The target is an arsenate reductase from Imperialibacter, possibly just one domain of it: MIEGGSSEMIFVYNSKRDLDKQALAYISVFSDKIVKLDVQSSVLERSFLVDLSSRLGVGYQDLVDHECEQLKSQEYYLHLSTPKQYIDLIVKHPDYLKTPVLIYGDKAHFISKETDLLQLSFL

The starting binder was a 117-residue nanobody: QLQLVESGGGLVQAGGSLRLSCTASGSTGNMGWFRQGPGKEREFVAYISRSGTDIYYADSVKGRFTISRDNAKNTLYLQMNSLKSEDTAVYYCAARSATVPNSRGVWGKGTRVTVSS

The site centred on a target helix carrying Gln22, Ala25, Tyr26, Ser28, Val29 and Phe30, and on the loop that follows at Ser31 and Asp32. The target's Glu114, Thr115 and C-terminal tail also took part. The nanobody laid its framework against the helix, with its Phe34, Ala94, Arg96 and Trp107 gathered around target Phe30.

Numbering is sequential along each chain and follows no antibody scheme, and every swap was in the binder. Nothing was measured: structures and outcomes alike are computational predictions.

## Variant 1: positions 47 and 104

With histidine in place of Tyr47 and glycine in place of Arg104, one would expect far weaker binding than from the starting design. Binder Tyr47 had rested on target Ala25, Ser28 and Val29, while Arg104, in CDR3, had hydrogen-bonded to the backbone of target Phe122. The variant could not be placed reliably on the target. Either the smaller, more polar ring or the lost arginine could have been responsible.

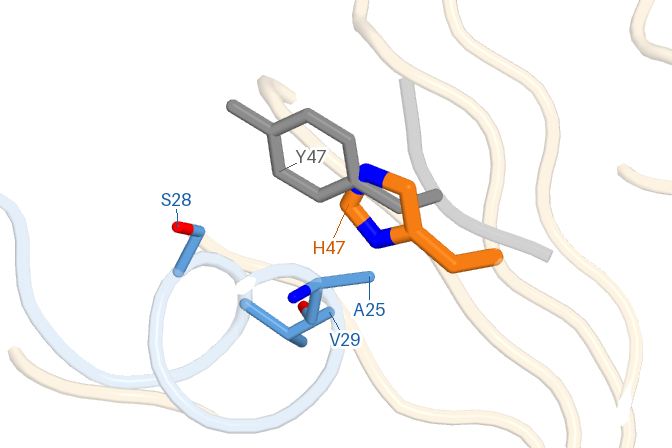
Histidine (new, orange) in place of Tyr47 (old, gray), beside target Ala25, Ser28 and Val29 (blue). In every panel, a dashed line is a polar contact in that particular model; the text follows the consensus of the predictions, so the two can differ.

## Variant 2: position 96

With lysine in place of Arg96, the predicted affinity was higher, and this became the best design so far. The arginine, early in CDR3, had touched target Phe30 and Ser31 and hydrogen-bonded to the Phe30 backbone. Lysine kept only the packing against Phe30, while binder Asn30 gained contact with target Val29. The slimmer side chain may have let its neighbours settle closer, though the contacts do not fully explain the gain.

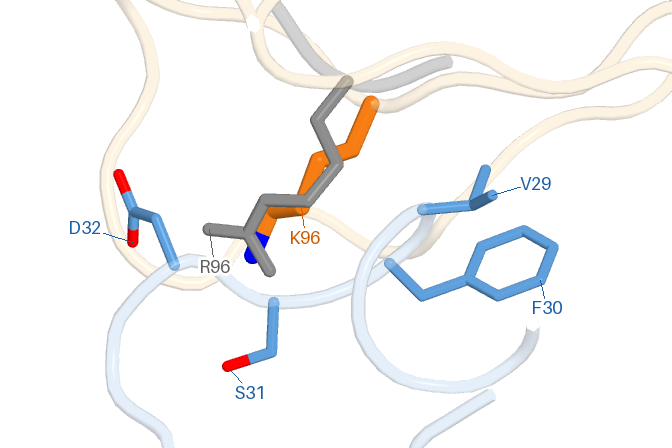
Lysine in place of Arg96, with target Val29 through Asp32.

## Variant 3: position 94

Valine in place of Ala94 was predicted to fall far short of the best design so far. The alanine, at the base of CDR3, had sat against target Phe30, and with valine no convincing complex emerged. There was probably no room for a branched side chain beside that ring.

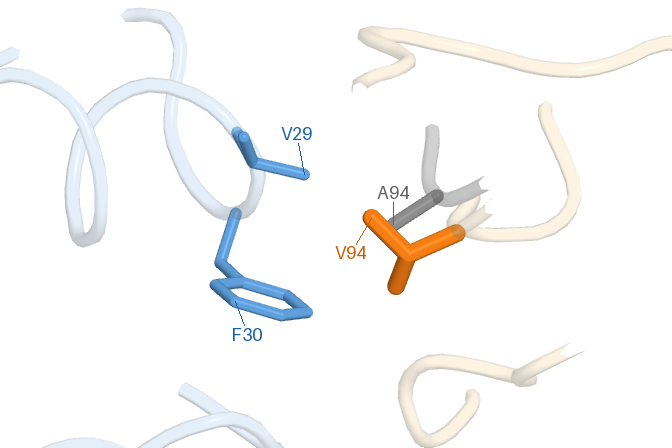
Valine in place of Ala94, near target Val29 and Phe30.

## Variant 4: positions 94 and 96

One would expect methionine in place of Ala94, with glutamate in place of Lys96, to weaken binding greatly. Both original residues had touched target Phe30, and the variant had no dependable binding mode. Methionine may have crowded the ring, or glutamate may have been repelled by nearby target Asp32; the two effects were not separated.

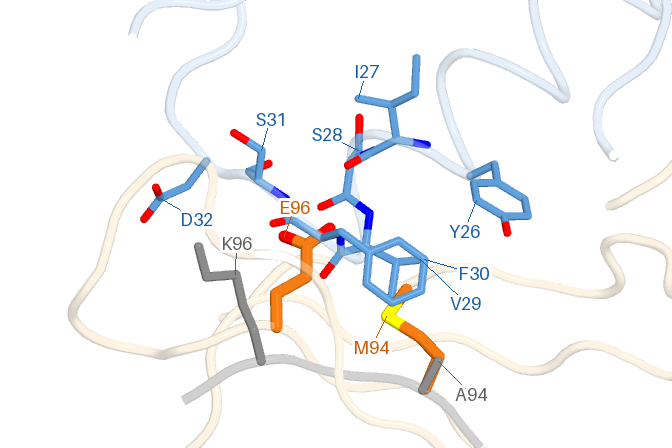
Methionine in place of Ala94 and glutamate in place of Lys96, laid onto the earlier design's pose beside target Tyr26 through Asp32.

## Variant 5: positions 30 and 49

With aspartate in place of Asn30 and asparagine in place of Ser49, the computed affinity was much lower. Binder Asn30, in CDR1, had hydrogen-bonded to the backbone of target Ser28 and touched Ser28 and Val29, whereas binder Ser49 had no consistent partner. The variant's placement was uncertain. Aspartate lacks the amide donor of asparagine, a plausible cause, but the second swap could also have contributed.

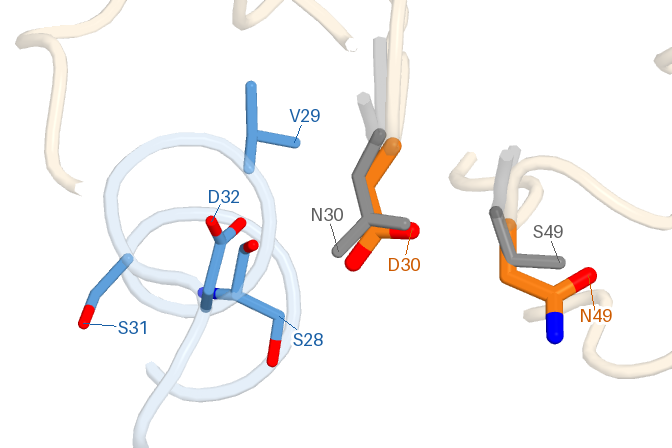
Aspartate in place of Asn30 and asparagine in place of Ser49, with target Ser28, Val29, Ser31 and Asp32.

## Variant 6: positions 47 and 96

Phenylalanine in place of Tyr47, with tyrosine in place of Lys96, outperformed the best design so far in the predictions, and both swaps were carried forward. Binder Phe47 covered target Ala25, Ser28 and Val29, just as tyrosine had. Binder Tyr96 spread across target Val29, Phe30, Ser31 and Asp32, where lysine had reached only Phe30. A broad ring seemed to suit the end of the helix, although this variant alone could not assign the credit.

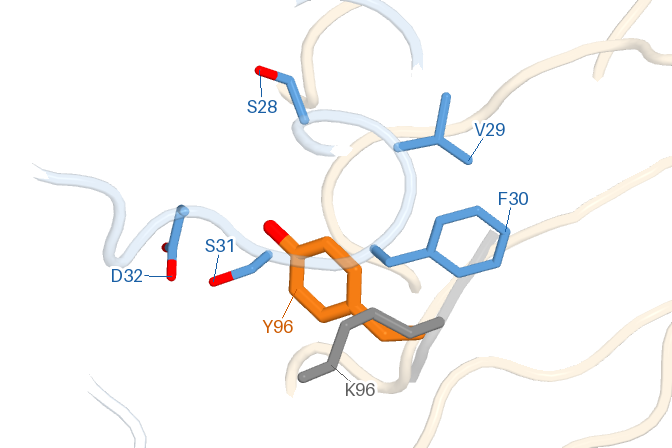
Tyrosine in place of Lys96, with target Ser28 through Asp32.

## Variant 7: positions 30 and 47

With threonine in place of Asn30 and tyrosine in place of Phe47, one would expect a much weaker binder than the best design so far. No trustworthy complex was obtained. Tyrosine at 47 had already fitted the same helical patch in earlier designs, so suspicion fell on threonine, which may be too short to reproduce the asparagine's bond to target Ser28.

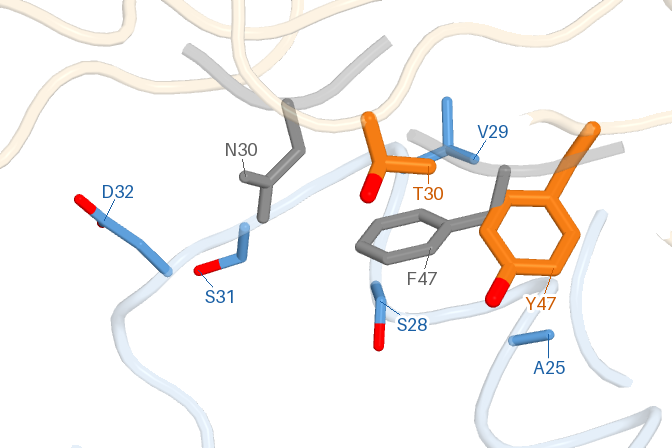
Threonine in place of Asn30 and tyrosine in place of Phe47, with target Ala25, Ser28, Val29, Ser31 and Asp32.

## Variant 8: positions 54 and 96

With serine in place of Asp54 and lysine in place of Tyr96, the predicted affinity dropped sharply. Position 54, in CDR2, had no lasting contact with the target before or after. Lysine touched target Phe30 and hydrogen-bonded to its backbone, but gave up the ring's wider coverage, and binder Phe44 lost target Gln22. The contacts pointed to position 96 as the likelier cause.

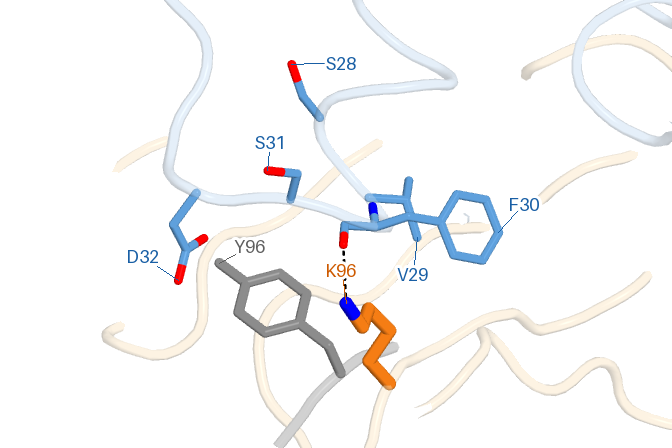
Lysine in place of Tyr96, with target Ser28 through Asp32.

## Variant 9: position 96

Lysine in place of Tyr96, on its own, was computed to trail the best design so far by a wide margin. The same bond to the target Phe30 backbone appeared, and the same contacts disappeared. The swap at 54 was therefore not needed for the loss, and one hydrogen bond apparently could not replace the tyrosine's packing.

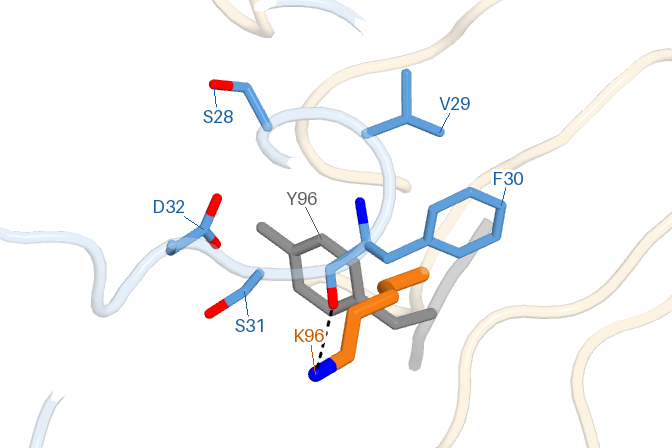
Lysine in place of Tyr96, beside target Ser28, Val29, Phe30, Ser31 and Asp32.

## Variant 10: positions 30 and 32

One would expect lysine in place of Asn30, with phenylalanine in place of Gly32, to bind far more weakly. Binder Gly32 had only grazed target Val29, close to where binder Asn30 held the Ser28 backbone. The variant found no well-defined position. A phenyl ring might have obstructed the helix, and lysine might have overshot the asparagine's partner.

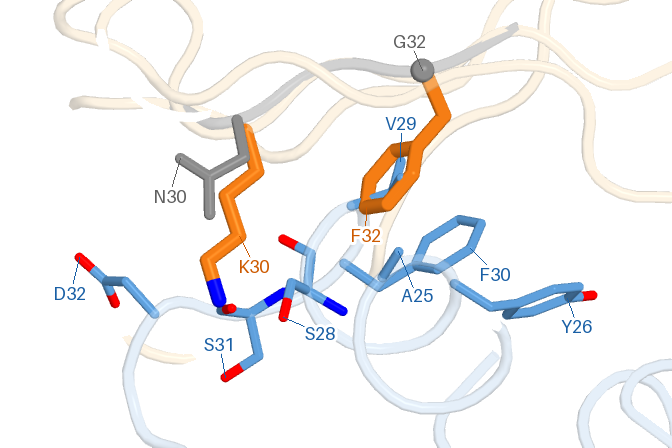
Lysine in place of Asn30 and phenylalanine in place of Gly32, laid onto the earlier design's pose beside target Ala25, Tyr26 and Ser28 through Asp32.

## Variant 11: position 104

With valine in place of Arg104, the modelled affinity was lower. In the best design so far, the arginine hydrogen-bonded to the backbone of Leu123, the target's last residue. Valine made no persistent contact, presumably because it had neither the reach nor a side-chain donor for the tail.

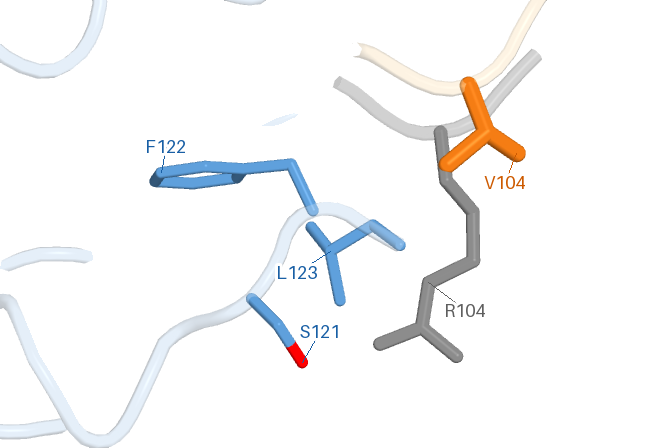
Valine in place of Arg104, with target Ser121, Phe122 and Leu123.

## Variant 12: position 105

Isoleucine in place of Gly105 came out far behind the best design so far in the predictions. This CDR3 glycine had just brushed target Phe30, and the variant gave no credible complex. Isoleucine may have crowded the ring or disturbed a loop shape that depended on glycine.

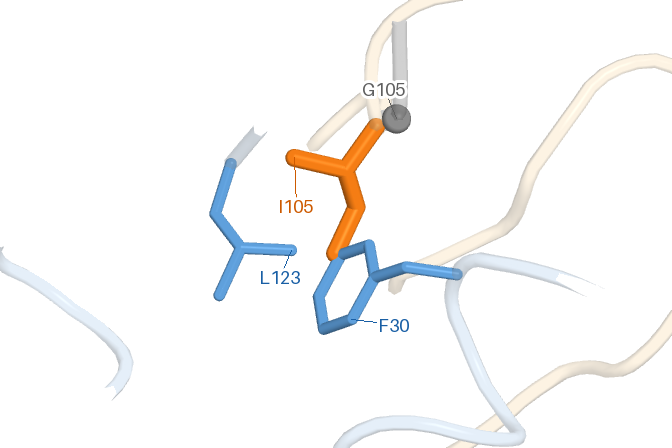
Isoleucine in place of Gly105, laid onto the earlier design's pose beside target Phe30 and Leu123.

## Variant 13: position 94

With tryptophan in place of Ala94, one would expect much weaker binding. Where the alanine had met target Phe30, no reliable arrangement was found for the indole. Every larger residue tried here had now given the same result, which suggested a space that fits little more than a methyl group.

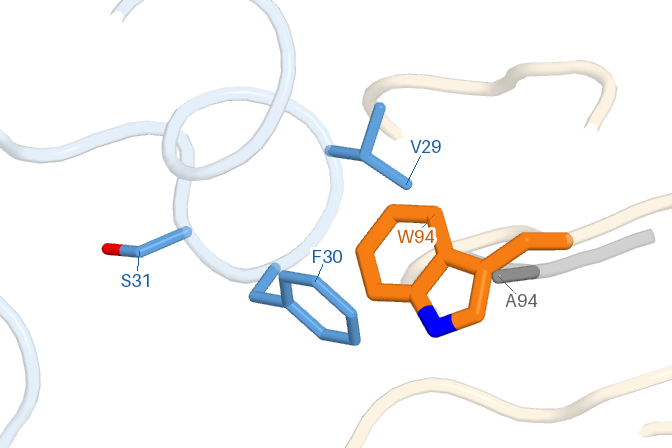
Tryptophan in place of Ala94, with target Val29, Phe30 and Ser31.

## Variant 14: position 30

With aspartate in place of Asn30 as the only swap, the predicted affinity was far lower. The hydrogen bond vanished, and aspartate merely skimmed target Ser28 and Val29. Binder Tyr96 gained contact with target Ser28 and a backbone bond to Val29, and binder Asn102 reached target Lys33. However, binder Phe34, Phe44 and Tyr56 lost target Phe30, Tyr26 and Ala25, respectively. Since aspartate and asparagine are nearly the same size, the missing donor or the new charge probably shifted the framework on the helix.

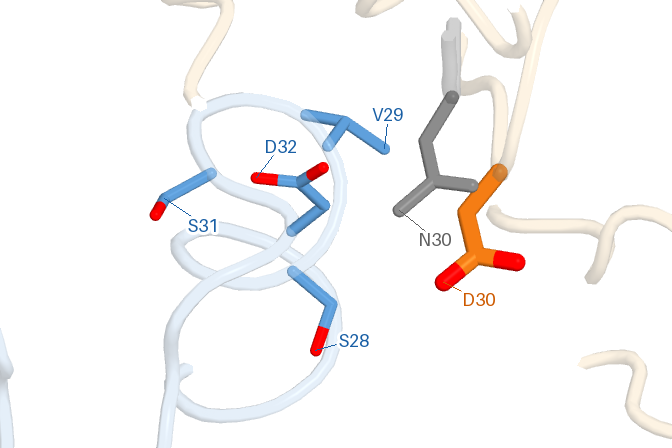
Aspartate in place of Asn30, with target Ser28, Val29, Ser31 and Asp32.

## Variant 15: position 96

Methionine in place of Tyr96 was predicted to underperform the best design so far. It kept target Phe30 and Ser31 but lost Val29 and Asp32. The penalty was smaller than for lysine, consistent with an uncharged, hydrophobic chain replacing part of the ring's surface.

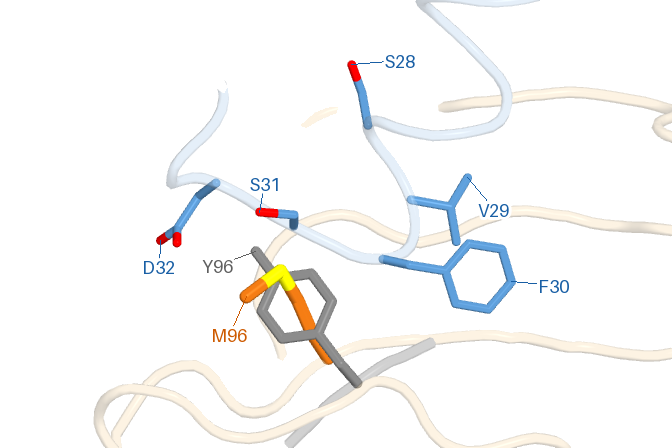
Methionine in place of Tyr96, with target Ser28 through Asp32.

## Variant 16: positions 96 and 104

One would expect asparagine in place of Tyr96, with phenylalanine in place of Arg104, to bind much less tightly. Asparagine engaged only target Val29, through packing and hydrogen bonds to its backbone. Phenylalanine traded the bond to target Leu123 for packing against target Met9 and Phe122. Binder Asn102 and Trp107 picked up target Lys33 and Tyr26, but binder Asn30, Phe34 and Phe44 lost target Val29, Phe30 and Tyr26, respectively. The new contacts apparently did not make up for a loosened centre, though neither swap could be blamed alone.

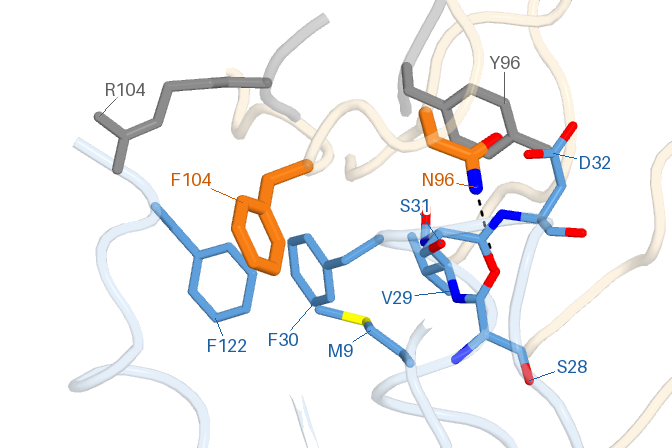
Asparagine in place of Tyr96 and phenylalanine in place of Arg104, with target Met9, Ser28 through Asp32, and Phe122.

## Variant 17: position 47

With tyrosine in place of Phe47, the computed affinity was about the same, and phenylalanine was retained. Both rings lay on target Ala25, Ser28 and Val29, so the hydroxyl seemed to matter little. This also pointed to binder Tyr96 as the source of the gain in variant 6.

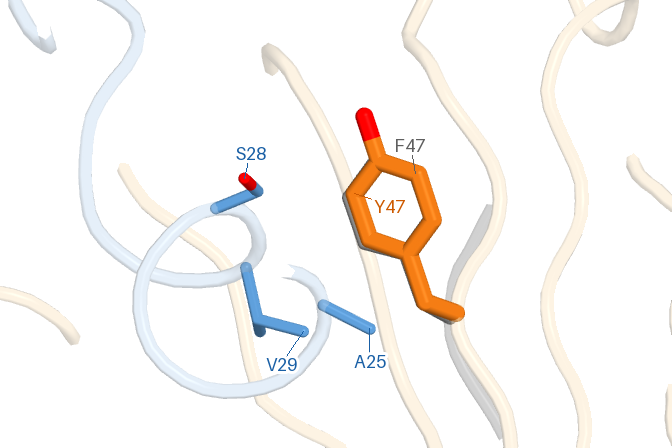
Tyrosine in place of Phe47, with target Ala25, Ser28 and Val29.

## Variant 18: position 96

Serine in place of Tyr96 was predicted to do far worse than the best design so far. It hydrogen-bonded to the backbone of target Val29 and touched Phe30, but no longer reached target Ser31 or Asp32. Once again, a polar bond seemed a poor exchange for broad packing.

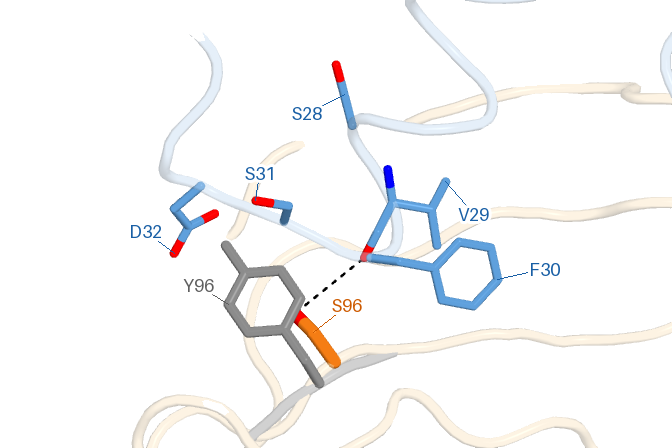
Serine in place of Tyr96, with target Ser28 through Asp32.

## The final design and what the target wants

The best design overall was variant 6: QLQLVESGGGLVQAGGSLRLSCTASGSTGNMGWFRQGPGKEREFVAFISRSGTDIYYADSVKGRFTISRDNAKNTLYLQMNSLKSEDTAVYYCAAYSATVPNSRGVWGKGTRVTVSS

It carried phenylalanine in place of Tyr47 and tyrosine in place of the original Arg96. It was predicted to be far better than the start, with moderate confidence in the modelled interface.

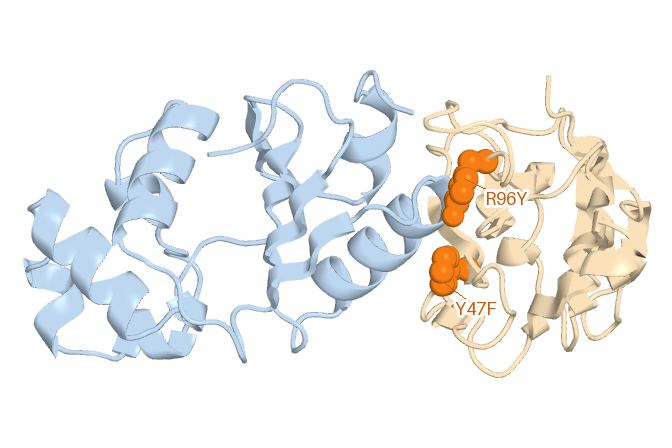
The final complex, with the target pale blue, the binder pale orange, and the binder's changed side chains, Phe47 and Tyr96, as orange spheres.

The predictions favored a binder that fits closely around target Val29 and Phe30 and extends over the following loop. At binder position 96, tyrosine did this best, methionine did it partly, and charged or small polar residues did poorly. Position 47 accepted either phenylalanine or tyrosine against the helix. Binder Phe34, Phe44, Tyr56 and Trp107 completed the aromatic surface, though they were never varied.

Two binder side chains were favored for hydrogen bonding to the target's backbone: asparagine at 30, for target Ser28, and the long arginine at 104, for the tail. The things to avoid were a negative charge at binder position 30, a short hydrophobic residue at 104, and extra bulk at Ala94 or Gly105, where small residues appeared to leave room for target Phe30.